A surface built from short strands and loops poses a mixed chemical problem: a binder has to cover exposed nonpolar side chains while finding hydrogen-bond partners for the polar groups it buries along with them. Here that surface belongs to a head decoration protein, and the binder is a helical minibinder of 67 residues. All structures and effects on binding come from computational prediction, and none from a laboratory test.

Target sequence: MSAPYVEMIAGTEQLVSTMGIYVSGKGVVEPLTPLMQDATTGALLLWDGEKPGQAVYLSALTVDTALRTVAQVYKCGVFNIDAVKWPESVTTQVAKIGAFVGSGISVQPLSY

Starting binder: GLPLMSEREFQRRLRDAFYYLHRVMFNPDATSEDKRQFYIILRELRENRPNDPYVIQYLDQIKYLPQ

Predicted structure:
């Protein structure tokens, strides 16, 4: 069995990225982590998994927010639902699909 | 620094660098040639605009790349 490789892209839509600004000092963000905006500043945090429609971007690169707060994020694309680094509390497909409603991002299983 | 690239060319090379970086990070078929291409392009970007936020970000990724 080959090593687990999880394809990131689930559809044919072109990926669009932009520069995101993270809240400082929120730890190391892994690639493909759902991000939400801080209500006061608009800067990016890990999506907490509590409300649908609050995830706005996916992280694109590893970022240590103690050291860097500006990094590339994905704002549009169709991503493999199983490649995303979901909060531990988010376990259902419905919650995962609902995370990005209203954004340019959607998630779905890989096409068979 | 020297302005060796137009803005359009610089943006294209940023996309090229990200393409190879993404291959090295996620694609099991990535080769040493993919890694070499990333470093070549990154060096060009750094020589052109060392303080660009994307360039700094890509340099920072080096420590997270697989061997």

At the outset, binder helices 1 and 3 meet around target L61, and the loop after helix 1 reaches target Y5. Each mutant is made from the incumbent, the best design so far, and compared with it. All changes are in the binder.

The Q57W change seems to hurt predicted binding badly. In helix 3, Q57 lies against target L61, A71 and Q72 and hydrogen-bonds to the Q72 backbone. With tryptophan there is no reliable placement of the binder, perhaps because the bulky indole cannot fit where the amide does.

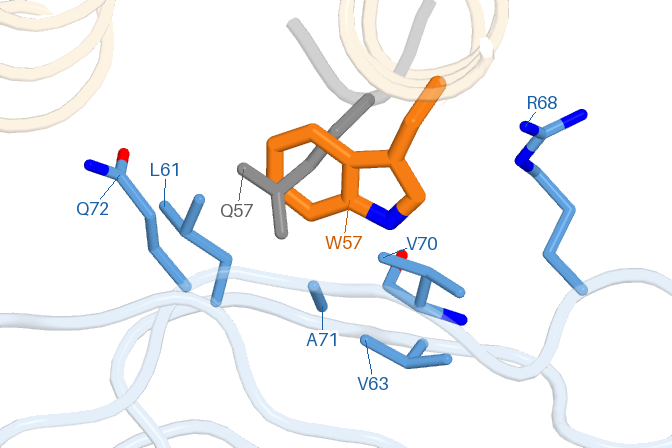
Q57W beside target L61, A71 and Q72, with the old side chain gray, the new one orange and target residues blue. Here and below, any dashes link polar atoms that lie close in one sampled model; a bond that most other predictions lack is treated as absent in the text.

Predicted outcome of Q57N: it stabilizes the complex. Asparagine still touches target L61 and A71 and hydrogen-bonds to the backbone at both V70 and Q72, although binder L21 loosens from target L61. The shorter amide appears to suit this strand better, and the mutant becomes the incumbent.

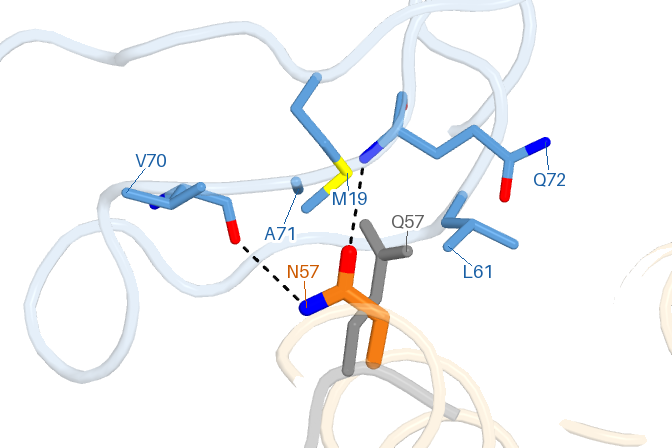
Q57N with target L61, V70, A71 and Q72.

Together, F18I, L21V and Y64F are expected to weaken binding greatly. In the incumbent, F18 rests on target Q72 and Y74, L21 grazes target L61, and Y64 covers target T62. The mutant has no dependable pose. Smaller, β-branched residues may serve helix 1 poorly, but no single change can be blamed.

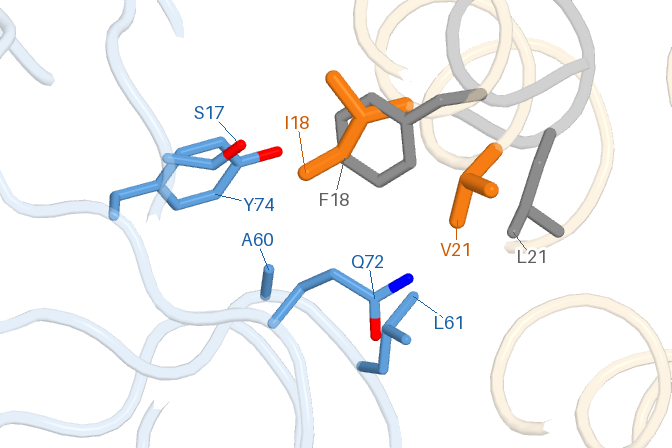
F18I and L21V near target A60, L61, Q72 and Y74.

The H22V change seems to help in the model, and it is carried forward. Histidine in helix 1 leans on target M8, whereas valine only brushes M8 and Y74. Elsewhere, F18 gains target A60, L21 regains target L61 and P53 meets target V70, while N57 loses packing and its bond to target V70. A smaller side chain may let helix 1 settle more closely.

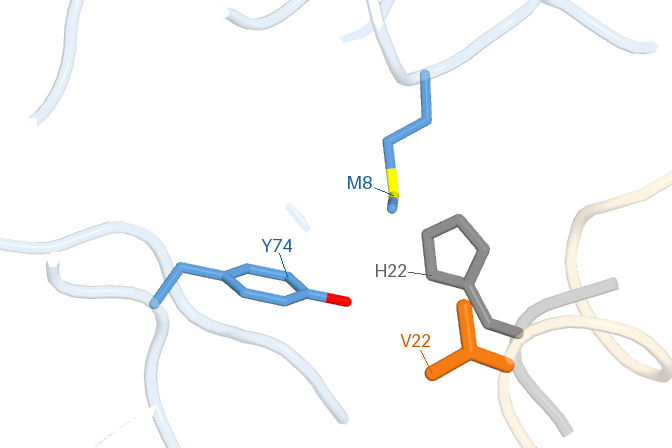
H22V beside target M8 and Y74.

Computed outcome of N27S: it leaves the complex about as stable as before. Either small polar residue in this binder loop only skims target Y5, so there seems little to gain or lose. The incumbent keeps N27.

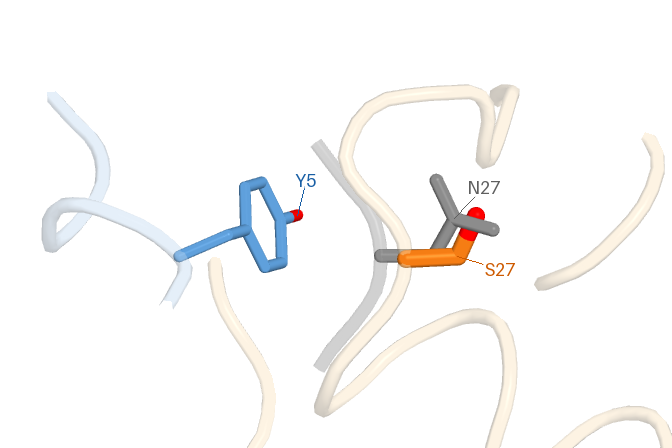
N27S next to target Y5.

The mutant with F26N, Q61H and Y64F is expected to bind far more weakly. It alters the ring that covers target P31, the glutamine that touches target L61 and bonds to the T62 backbone, and the tyrosine on target T62. No trustworthy pose emerges to show which loss matters most.

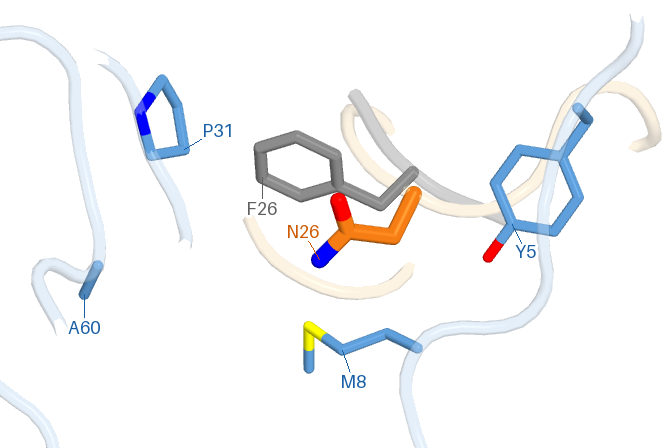
F26N, laid onto the earlier pose, with target Y5, M8, P31 and A60.

The F18D, D60L and Y64F changes seem to do severe harm to modelled binding. F18 sits among target A60, L61, Q72 and Y74, and D60 forms a salt bridge with target R68. Burying a carboxylate and removing that charge pair could both be costly, but the mutant cannot be placed with confidence, and the share due to Y64F is unknown.

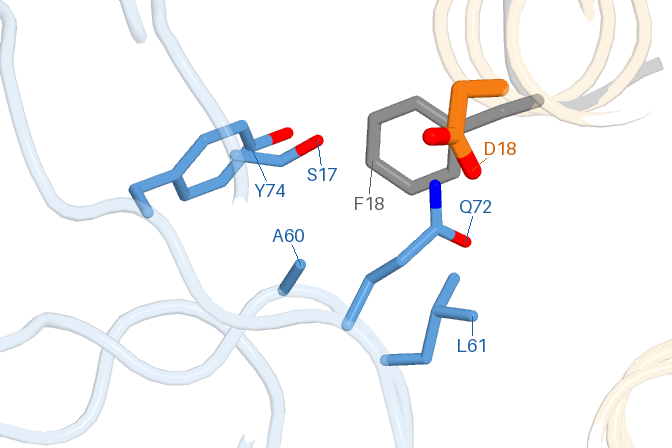
F18D, laid onto the earlier pose, among target A60, L61, Q72 and Y74.

Predicted outcome of V22I, N27S and N57Q: they strongly destabilize the complex. I22 reaches target M8, S27 still skims target Y5, and Q57 touches target L61 and A71 and bonds to the Q72 backbone. Yet P53 loses target V70 and Y54 loses target A71. The larger side chains may gain their own contacts at their neighbours' expense.

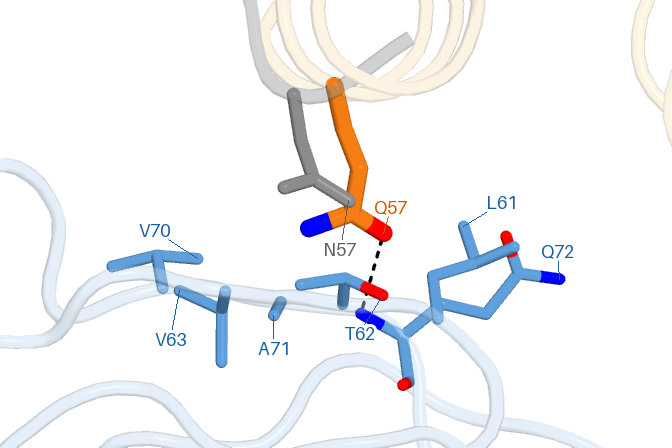
N57Q with target L61, V70, A71 and Q72.

Combining V22S, Y54T and Y64R is expected to weaken binding sharply. V22 has only glancing contacts and Y64 covers target T62, while Y54 spreads over target M19, V70, A71 and Q72 and bonds to the M19 backbone. Losing both aromatic rings from helix 3 is a plausible cause, though there is no reliable pose to check.

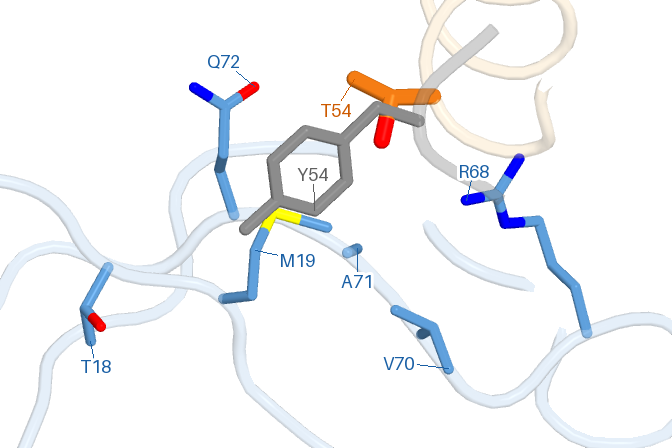
Y54T near target M19, V70, A71 and Q72.

The F18N, P53T and I56V changes seem very damaging to predicted binding. They put a polar amide in the phenyl ring's niche and alter the helix 3 residues lying on target V70 and R68. The binder's position becomes uncertain, and the effects cannot be separated.

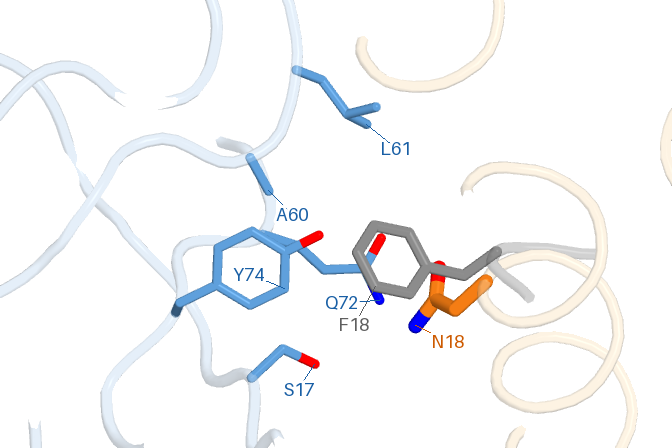
F18N, laid onto the earlier pose, with target A60, L61, Q72 and Y74.

Modelled outcome of D60P: it greatly destabilizes the complex, leaving no convincing pose. Proline cannot keep the salt bridge to target R68, and it lacks the backbone NH that a helix needs, so both charge pairing and helix 3 probably suffer.

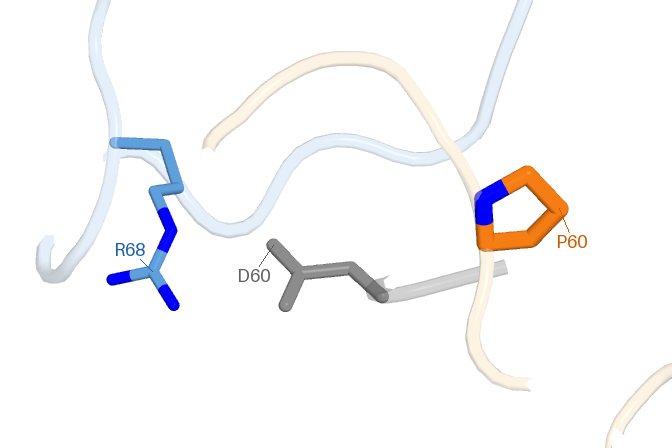
D60P, laid onto the earlier pose, beside target R68.

Q61N is expected to improve binding. The shorter amide in helix 3 keeps the contact with target L61 and the bond to the T62 backbone, and now also packs against T62. Binder N57 regains target L61, which suggests a snugger fit along this loop. This mutant takes over as incumbent.

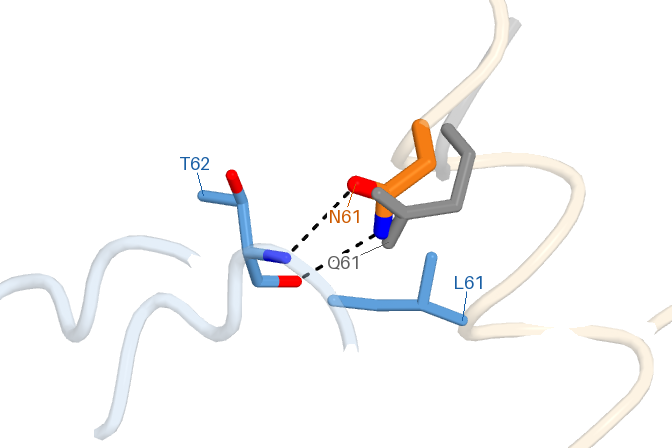
Q61N with target L61 and T62.

The Y64K change seems to hurt a great deal in the prediction. Tyrosine offers target T62 a broad, flat face, which a flexible, charged lysine presumably cannot replace. The mutant finds no well-defined position on the target.

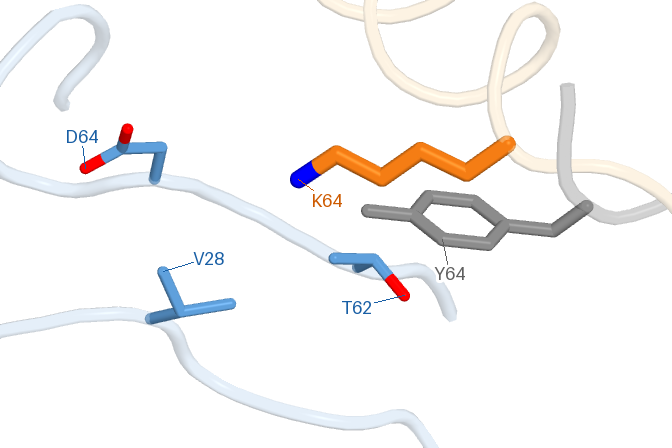
Y64K, laid onto the earlier pose, near target V28, T62 and D64.

Computed outcome of R13K, F18Q and N61Q: a much less stable complex. Position 13 makes no lasting contact either way, and Q61 keeps the contacts of N61. Q18 trades the ring's packing for a hydrogen bond to target Y74. The binder shifts, gaining hydrogen bonds at N57 but losing contacts at L21, P53 and Y54. The missing ring is a likely contributor, though its effect is not isolated.

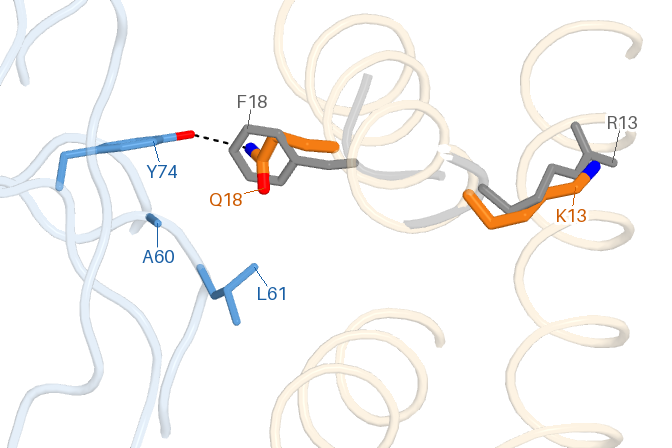
F18Q and R13K, with the old binder laid onto the new pose, near target A60, L61 and Y74.

Y64E is expected to weaken binding severely. The ring over target T62 is again removed, and again no pose is dependable. Since opposite charges fare alike, the likelier cause is lost packing or a poor tolerance for any charge here.

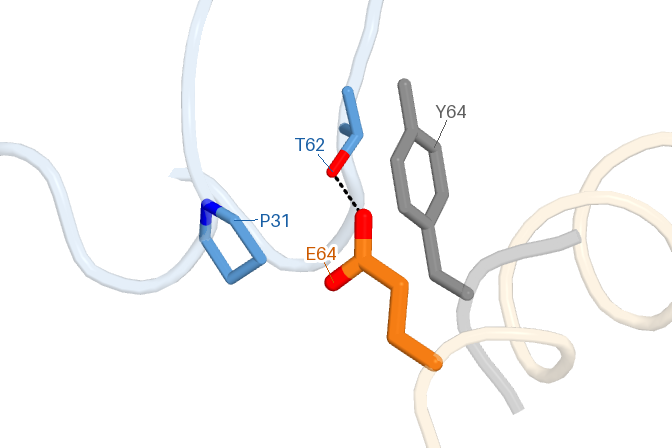
Y64E with target P31 and T62.

The L21F change seems to cost much of the predicted binding. Phenylalanine touches target L61 as leucine does, but the binder moves. Despite some new contacts, Y54 loses its bond to the backbone of target M19, and N57 loses the one it makes in the incumbent to the backbone of target T62. The ring is probably too large for this spot.

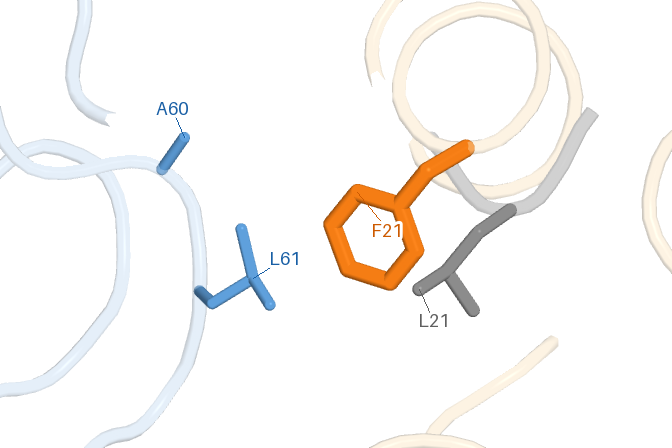
L21F beside target A60 and L61.

Predicted outcome of Y54N: it destabilizes the complex. Asparagine still touches target M19 but gives up the backbone bond there and the packing on target A71 and Q72, and the contacts of N57 rearrange. It appears too short to span the surface that tyrosine covers.

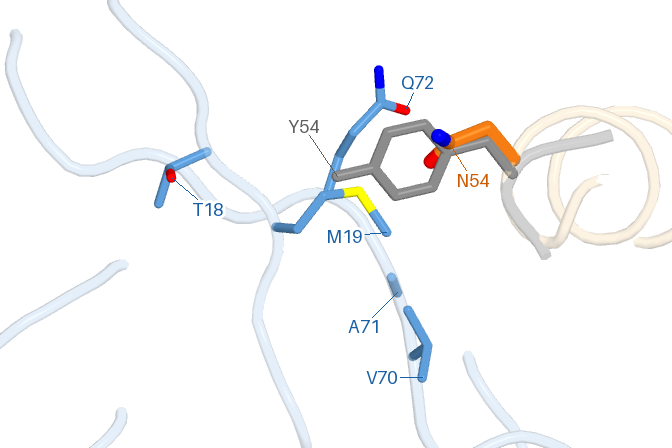
Y54N near target M19, A71 and Q72.

F18M is expected to weaken binding markedly. Methionine is nonpolar, yet putting it in place of the ring among target A60, L61, Q72 and Y74 leaves no credible pose. This niche seems to need a flat, rigid shape as well as hydrophobicity.

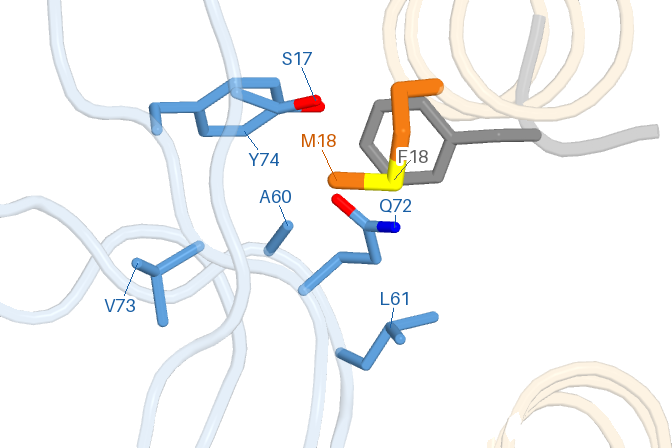
F18M among target A60, L61, Q72 and Y74.

The M25L, Y39L and I56L changes seem to help predicted binding, and all are kept. L25 only grazes target Y5 and L61, where methionine packs against L61. Position 39 in helix 2 has no steady target contact, and L56 stays on target R68. F26, Y54 and D60 gain packing on target M8, V70 and R68 respectively, while Y54 loses its bond to target M19, and N57 and N61 ease off target L61. These mixed contacts do not clearly explain the gain.

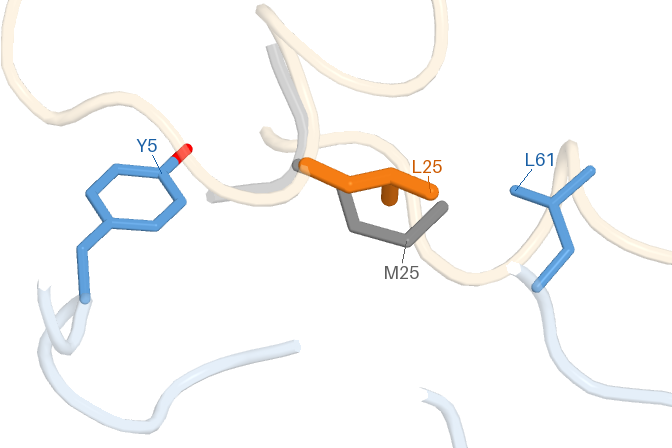
M25L with target Y5 and L61.

That mutant is the best design overall. It carries H22V, M25L, Y39L, I56L, Q57N and Q61N, has a confidently modelled interface, and is predicted to bind far better than the start.

Final binder: GLPLMSEREFQRRLRDAFYYLVRVLFNPDATSEDKRQFLIILRELRENRPNDPYVLNYLDNIKYLPQ

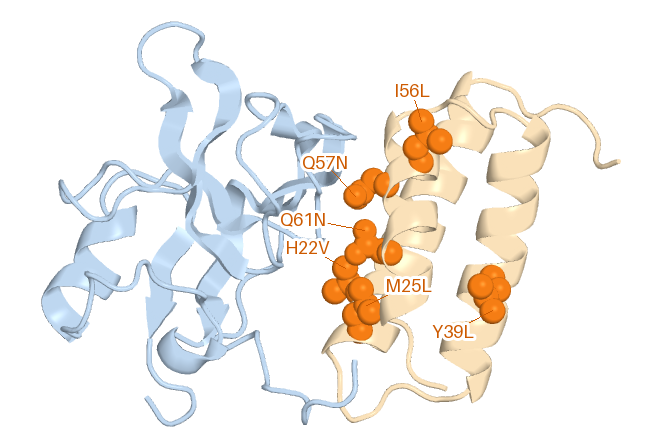
The whole final complex, with the target pale blue, the binder pale orange and side chains that differ from the start as orange spheres.

The predictions favor a binder that surrounds target L61 and covers the nearby strands with well-fitted nonpolar surfaces. That means phenylalanine at binder position 18, leucine at 21, tyrosine at 54 across target M19 and V70 to Q72, and tyrosine at 64 over target T62. F26 on target M8 and P31, and Y58 on target L61 and Q72, also belong to the interface, though neither is tested alone.

They also favor short amides at binder positions 57 and 61, where asparagines bond to the backbone of target T62, and valine over histidine at 22. The best design keeps D60 paired with target R68. The changes to avoid are extra bulk at 21 or 57, loss of the ring at 18 or 54, a charge at 64, and proline at 60.